Nanobody design against a Cytophagia RNA-binding protein

Target, an RNA-binding protein from Cytophagia (possibly one domain of it): MKQKRVYKSRKSEPETVGSAISQMLKAFKIEGKFFETDLVNSWERVMGKAIANRTSKLYIRNKKLYVHISSAPLKHQLSMSREKILVLLTKEFGQQVVNEVIIK

Starting nanobody, numbered sequentially rather than by an antibody scheme: EVQLVESGGGLVQAGGSLRLSCAASGFLFFAWELGWYRQAPGKQRVVVASIESDGSTNYPDSVKGRFTISRDNAKNTVYLQMNSLKPEDTAVYYCAKDGNSPDDPPHWGQGTQVTVSS

Co-folded model of the target and the binder:
């Protein structure tokens, strides 16, 4: 279920519970679709709400992070910051999980 | 990691002006909301200015019209211009970056003392 209309008013998890789940899911990295969920949460943590709100699609393929940005000025700024984004993501995950950032 | 270093505090007479600076590093500066908070002795730390990534600013009524926050994304620096200072503005002023998640506290600098004498 991509939308929570059945449980419409409640989408909340304690930060501690979310952190424990994220650590357990990192241990099972070989399940690729699970890693994508962890990435979305980390993207907002690293890049901030303003960028996250303008990110329409985010995924990893062949060790490249694809980021679809709905704002042309923001695309330009992010494209100029690709190397810094890689550094910040590596610090967030404690290891390098992608080797390139593709801004679309 | 996240580092915020305030400067520009000092002693100034009432009615005077002072400009605070905050050098920032360790995060994608242009993407984040920045702010200035102050804490007087025995009081809670309160916001006195905020500036969003798009340049939008907010001020409480106590300083509106007297304080101006600005940012220079090329220098990774945020400023607070304080005019028409009053003794009530005496406090430690902190530069702040919003927390990484809704429940995280802001990241703070070390603070800079502003003292306004009558």
């Amino acid at each position: 279920m991509k939308q929570k209309r059945v449980y419409k008013s409640r989408k909340s998890e304690p930060e501690t519970v979310g952190s424990a789940i994220s650590q357990m899911l990192k241990a099972f990295k070989i399940e690729g679709k699970f890693f994508e969920t962890d990435l979305v949460n980390s993207w907002e943590r690293v890049m901030g709400k303003a960028i996250a709100n303008r990110t329409s699609k985010l995924y990893i393929r062949n060790k490249k992070l694809y980021v679809h940005i709905s704002s042309a000025p923001l695309k330009h700024q992010l494209s100029m910051s690709r190397e810094k984004i890689l550094v910040l993501l590596t610090k967030e995950f404690g290891q390098q999980v992608v080797n390139e950032v593709i801004i679309k | 990691e996240v580092q915020l270093v305030e400067s520009g505090g000092g002693l100034v007479q009432a009615g005077g002006s002072l400009r605070l600076s905050c050098a920032a590093s360790g995060f994608l500066f242009f993407a984040w909301e920045l702010g200035w908070y102050r804490q007087a002795p025995g009081k809670q730390r309160v916001v006195v200015a905020s500036i969003e990534s798009d340049g939008s600013t907010n001020y409480p009524d106590s300083v509106k019209g007297r304080f101006t926050i600005s940012r220079d994304n090329a220098k990774n620096t945020v400023y607070l211009q304080m005019n028409s200072l009053k003794p009530e503005d005496t406090a430690v002023y902190y530069c702040a970056k919003d927390g990484n998640s809704p429940d995280d506290p802001p990241h703070w600098g070390q603070g800079t003392q502003v003292t306004v004498s009558s």

All structures and outcomes described here are computed predictions, not experimental measurements.

1. Predicted affinity for F27Y/F30L/N100F/S101N: compromised relative to the starting design, which remains the current lead. In the lead, F30 in CDR1 rests against target I51, L74 and Q77, the F27 backbone hydrogen-bonds to target K84, and N100 and S101 in CDR3 lie by target R45. The mutant cannot be placed reliably. Leucine may fill the F30 site less well, but the other mutations could also be responsible.

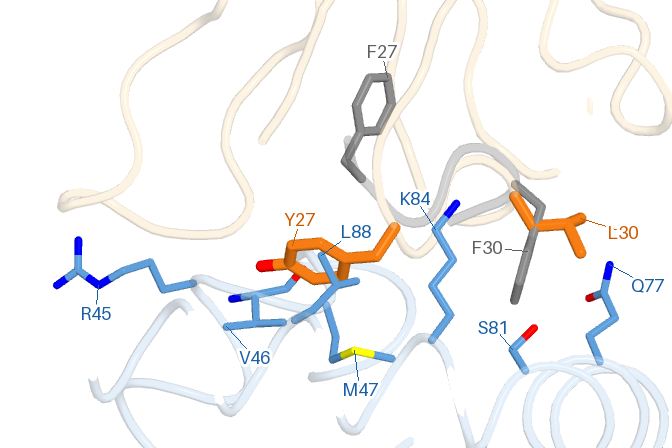
F30L and F27Y overlaid on the earlier pose near target M47, Q77, S81 and K84, with old side chains gray, new ones orange and target residues blue. Only one of the repeated predictions is pictured each time, with dashes for its possible hydrogen bonds; the description keeps to bonds found in a majority of the models.

2. D103S is expected to leave binding about as it is. D103 in CDR3 has no lasting contact with the target, so removing its charge plausibly costs little, although the mutant's binding geometry is uncertain. The mutation is not kept.

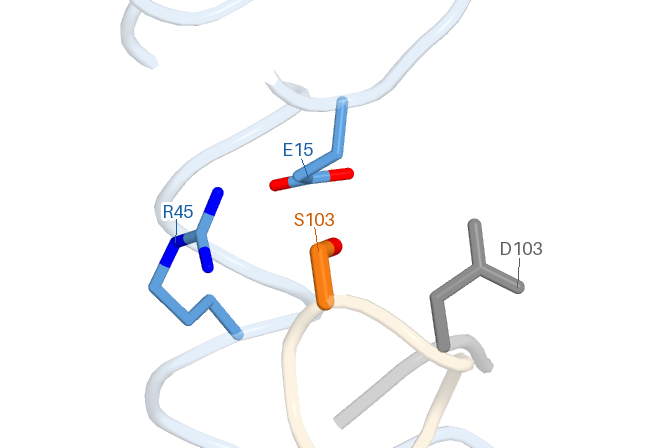
D103S overlaid on the earlier pose, with target E15 and R45.

3. The mutant carrying D104A roughly matches the current lead in predicted binding. Neither aspartate nor alanine at this CDR3 position engages the target consistently, which suggests that the carboxylate is dispensable. The lead is unchanged.

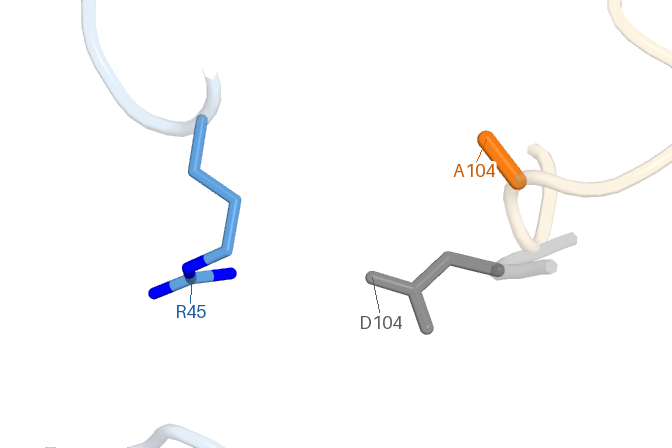
D104A, shown with target R45.

4. What G26W/F27Y/F30S/W32N does to modelled binding is weaken it. In the lead's CDR1, G26 grazes target L88, F30 covers target I51, L74 and Q77, and W32 lies over target M47 and G48. The mutant has no dependable placement and is dropped. Trading the F30 and W32 rings for small polar groups probably sacrifices nonpolar contact, though no mutation is isolated.

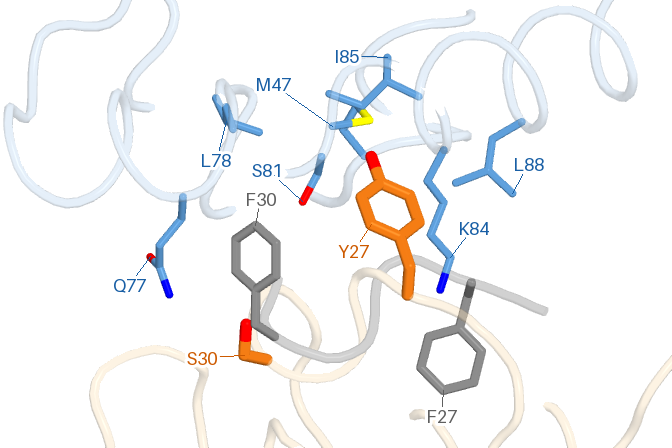
F27Y and F30S overlaid on the earlier pose, with target Q77, L78, S81 and K84.

5. Predicted affinity for L28F: compromised. L28 in CDR1 sits against target M47, and the mutant's contacts cannot be assigned with confidence. Both side chains are hydrophobic, so the likely problem is shape: a larger, flat ring may not fit where branched leucine does. L28 stays.

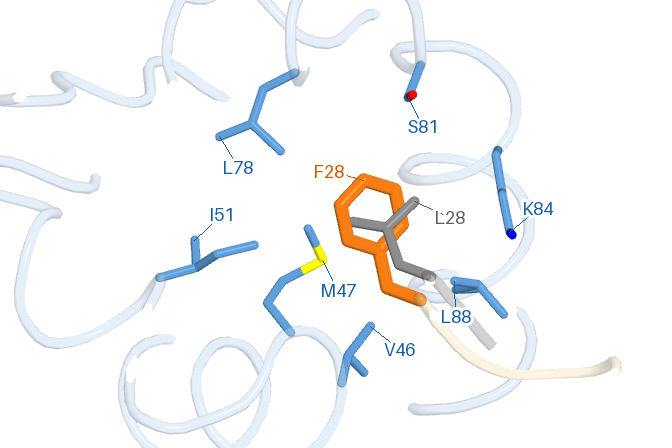
L28F, shown with target V46, M47, K84 and L88.

6. F30R/W32I/N100E/D104Y is expected to weaken binding. It puts a charge where F30 meets target I51 and L74, and removes the W32 ring from target M47 and G48. Glutamate at binder position 100 could in principle pair with target R45, but no reliable complex emerges to support that. The lost aromatics are plausible causes, and the set is discarded.

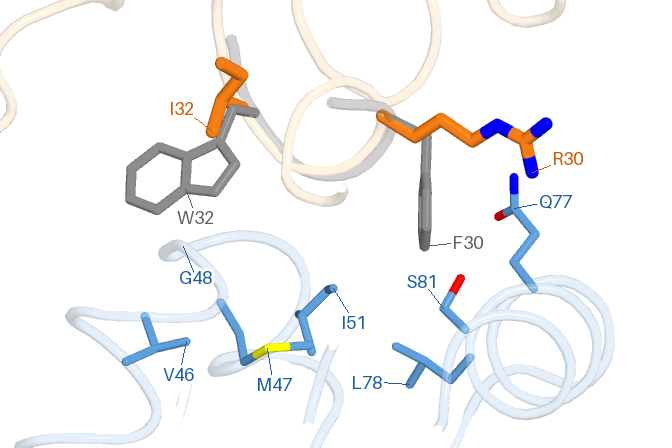
F30R and W32I overlaid on the earlier pose, with target M47, G48, I51 and Q77.

7. The mutant carrying A31T/N100S/D103S/D104S outperforms the current lead in predicted binding and replaces it. In CDR1, A31 touches only target I51, whereas T31 also contacts target M47 and hydrogen-bonds to its backbone. Nearby, W32 gains contact with target V46 and a hydrogen bond to its backbone, and L28 reaches target I85. In CDR3, position 100 shifts from target R45 to E44, S103 stays free and S104 skims target R45. Threonine, offering both a methyl and a hydroxyl, suits a nonpolar patch with accessible backbone, but its contribution cannot be separated from that of the serines.

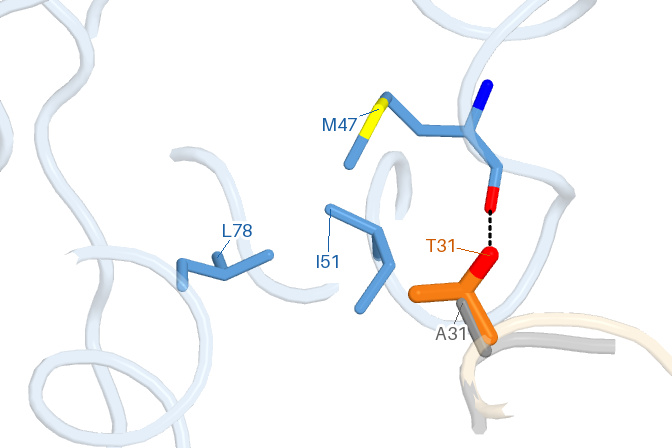
A31T, shown with target M47, I51 and L78.

8. What S53T does to predicted binding is strengthen it. S53 in CDR2 only brushes target A50, while threonine settles against it, probably through the added methyl group. The gain comes despite binder S100 losing its contact with target E44. This mutant becomes the current lead.

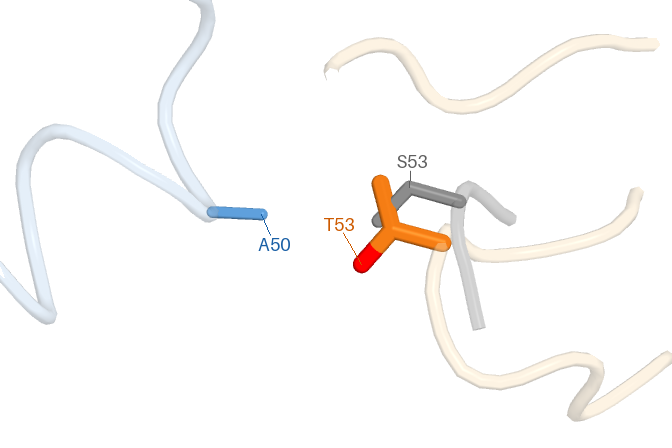
S53T, shown with target A50.

9. Predicted affinity for W32Q: severely compromised. The lead's W32 spreads across target R45, V46, M47 and G48 and hydrogen-bonds to the V46 backbone. The mutant has no well-defined bound position. Glutamine can also donate a hydrogen bond, so the loss suggests that the broad, rigid indole ring matters. W32 is retained.

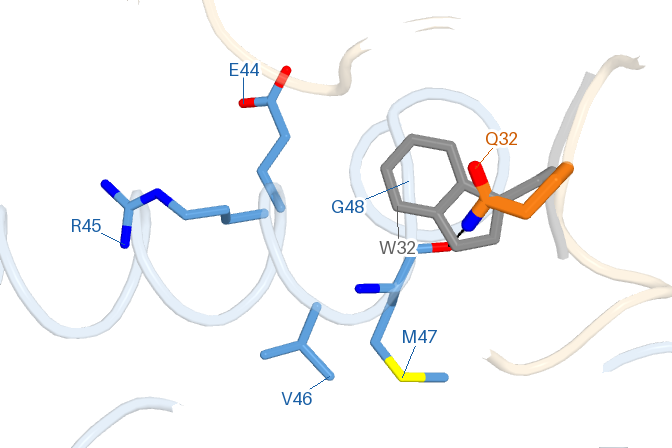
W32Q, shown with target residues E44 through G48.

10. F27Y/T31I/S101Y/S104E is expected to weaken binding greatly. Isoleucine keeps the branching of T31 but adds bulk and lacks the hydroxyl that bonds to the backbone of target M47. That is one plausible cause, though F27 beside target K84 and S101 near target K49 also grow, and position 104 regains a charge. The new contacts are unresolved, and the lead stands.

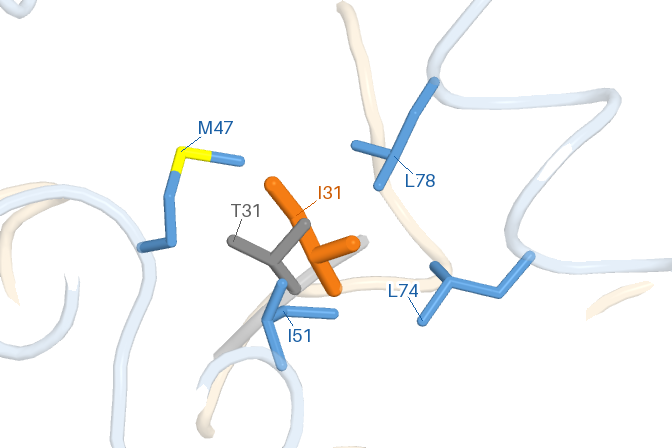
T31I, shown with target M47, I51, L74 and L78.

11. The mutant carrying F30T/T53L/S101Y falls far short of the current lead in predicted binding. In the lead, F30 now rests on target Q77 and L78, and T53 on target A50. Threonine may be too small for the first site and leucine too long for the second, but without a trustworthy structure neither can be singled out. None of these mutations is kept.

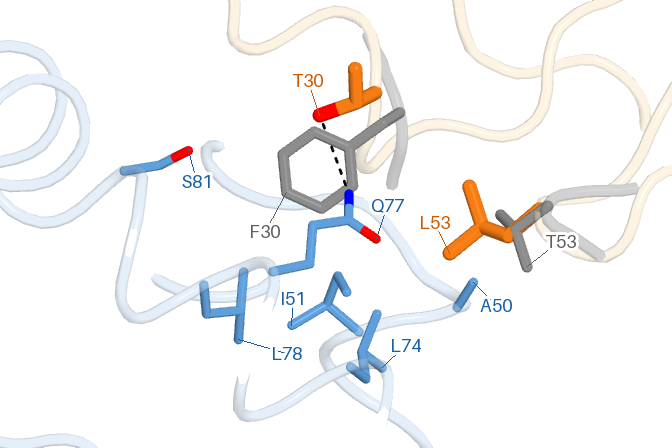
F30T and T53L, shown with target A50, I51, Q77 and L78.

12. What F29V does to computed binding is strengthen it. Neither residue at this CDR1 position makes sustained target contact, so direct contacts do not explain the gain. Elsewhere, L28 trades target S81 for L88, F30 picks up target S81, and the backbone of framework A74 hydrogen-bonds to target K84. W32 loses target R45 and its hydrogen bond to target V46. The smaller side chain may let the loop seat differently, and the mutant becomes the current lead.

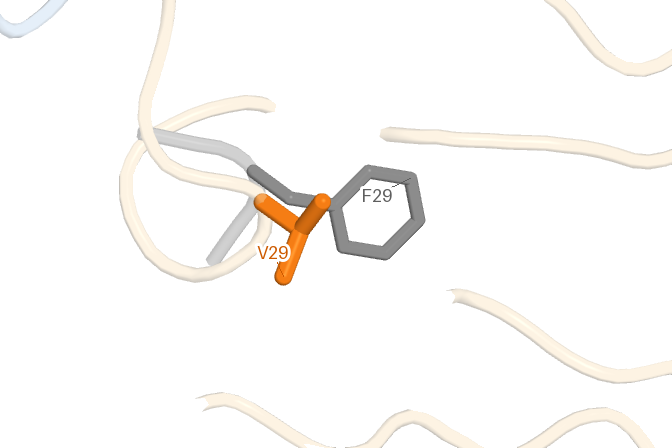
F29V, with no target residue near enough to be drawn.

13. Predicted affinity for T31A/L34F/T53S/S100N: severely compromised. The reversions remove the T31 hydroxyl that bonds to target M47, trim T53 where it meets target A50, and restore N100. L34F enlarges a residue that does not engage the target. The mutant's placement is uncertain and it is set aside. The loss fits a role for both threonines, although crowding within the nanobody could contribute.

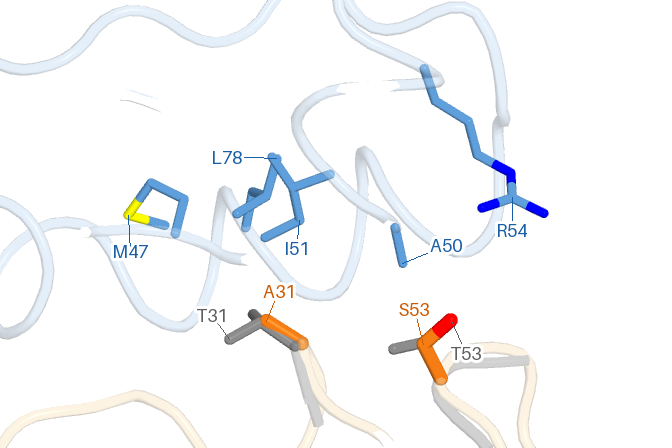
T31A and T53S, shown with target M47, A50 and I51.

14. F30G is expected to weaken binding sharply. The lead's F30 lies along target Q77, L78 and S81, and the mutant yields no convincing complex. Glycine removes the whole side chain and may also loosen CDR1. As a single mutation, this ties the loss directly to position 30, so F30 stays.

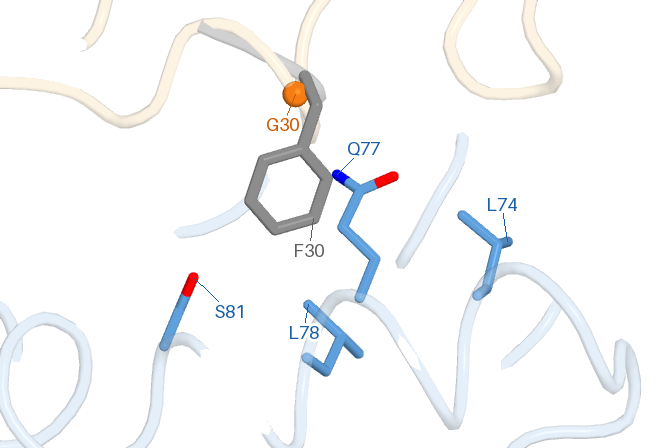
F30G, shown with target L74, Q77, L78 and S81.

15. The mutant carrying L28E/T31L/W32D/T53Y underperforms the current lead in predicted binding by a wide margin. L28 nestles among target M47, K84, I85 and L88, while W32 covers target M47 and G48. Burying carboxylates at these sites is probably costly, even with a lysine nearby, and both contacting threonines also give way to bulkier residues. No new contacts can be trusted, and the set is dropped.

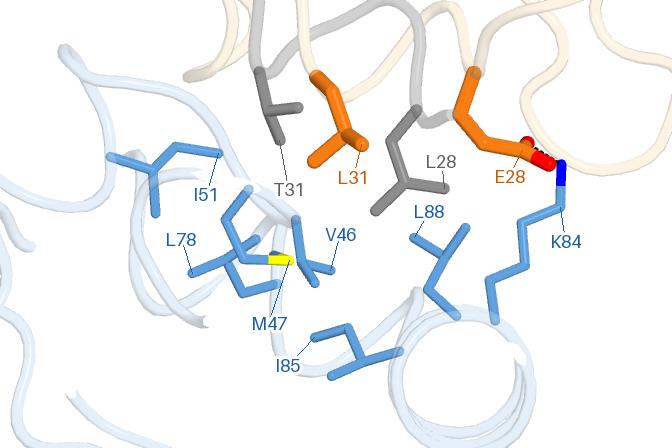
T31L and L28E, shown with target M47, I51, K84, I85 and L88.

16. What G26K/F30Y/T53N does to modelled binding is weaken it greatly. It adds a charge near target L88, a hydroxyl to the ring facing target Q77, L78 and S81, and a polar amide by target A50. Each could suit its partly nonpolar surroundings poorly, but the mutant's geometry is too uncertain to tell which matters. The lead is unchanged.

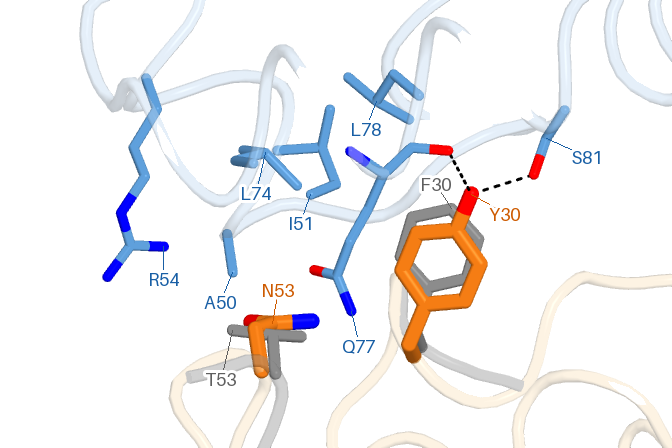
F30Y and T53N, shown with target A50, Q77, L78 and S81.

17. Predicted affinity for L34V/E52K/D98M: improved. These positions, in CDR1, CDR2 and CDR3 respectively, have no persistent target contact before or after, although W32 recovers its hydrogen bond to the backbone of target V46. The benefit may be indirect, through altered loop support or charge, and cannot be assigned to one mutation. All three pass into the current lead.

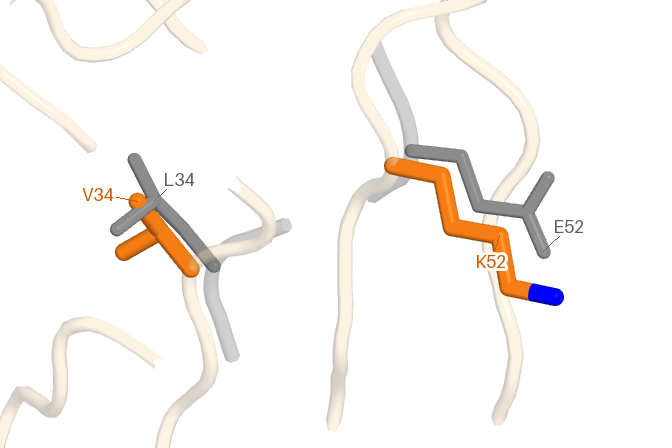
L34V and E52K, with no target residue within drawing range.

18. F30I is expected to weaken binding. Phenylalanine spans target Q77, L78 and S81, whereas isoleucine keeps only Q77. A new hydrogen bond from binder N73 to target S81 apparently fails to compensate. Hydrophobicity without the ring's reach seems insufficient here, and F30 is kept.

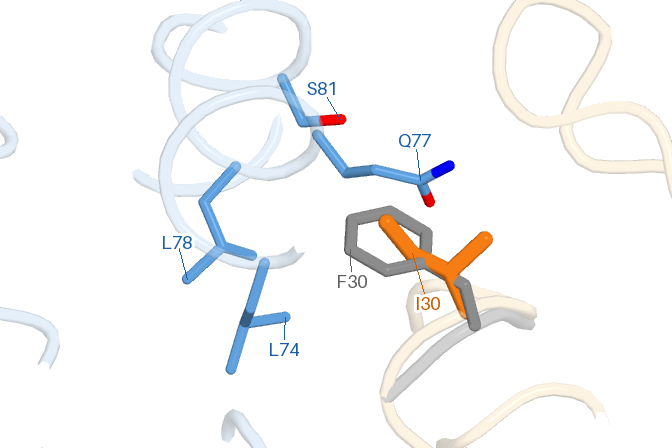
F30I, shown with target L74, Q77, L78 and S81.

The best design overall is mutant 17, which carries F29V/A31T/L34V/E52K/S53T/D98M/N100S/D103S/D104S. It is predicted to bind far better than the starting nanobody, and its interface is modelled with moderate confidence.

Final sequence: EVQLVESGGGLVQAGGSLRLSCAASGFLVFTWEVGWYRQAPGKQRVVVASIKTDGSTNYPDSVKGRFTISRDNAKNTVYLQMNSLKPEDTAVYYCAKMGSSPSSPPHWGQGTQVTVSS

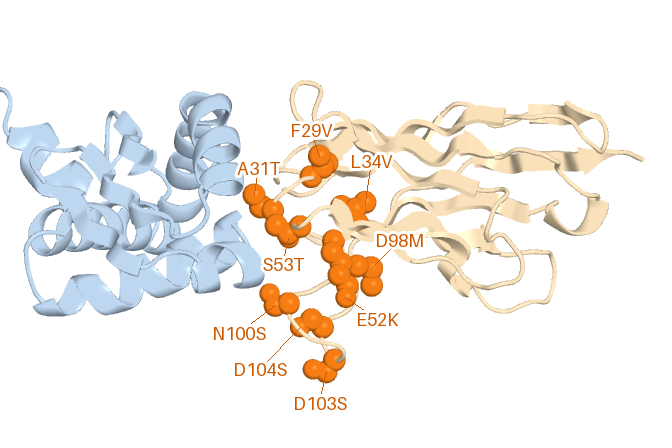
The whole final complex, with the target pale blue, the binder pale orange and side chains that differ from the start as orange spheres.

The predictions favor a binder that lays CDR1 across the largely nonpolar helical surface around target M47. They prefer leucine at binder position 28 against target M47, K84 and L88, phenylalanine at 30 across target Q77, L78 and S81, and tryptophan at 32 over target M47 and G48, with a hydrogen bond to the V46 backbone. Single mutations support each of these choices, as well as threonine at 53 against target A50. Threonine at 31 contacts target I51 and bonds to the M47 backbone, though its support comes only from combined mutations. The framework adds a hydrogen bond from the A74 backbone to target K84.

Away from the contacts, the predictions favor valine over phenylalanine at binder position 29, and L34V/E52K/D98M as a group, while removing the charge at 103 or 104 alone makes little difference. They disfavor shrinking F30, replacing W32 with glutamine and enlarging L28 to phenylalanine. Combinations that put charges at 28, 30 or 32, or larger residues in place of the threonines at 31 and 53, also fare poorly. Close fit appears to matter as much as hydrophobicity, since even the nonpolar swaps L28F and F30I lower predicted binding.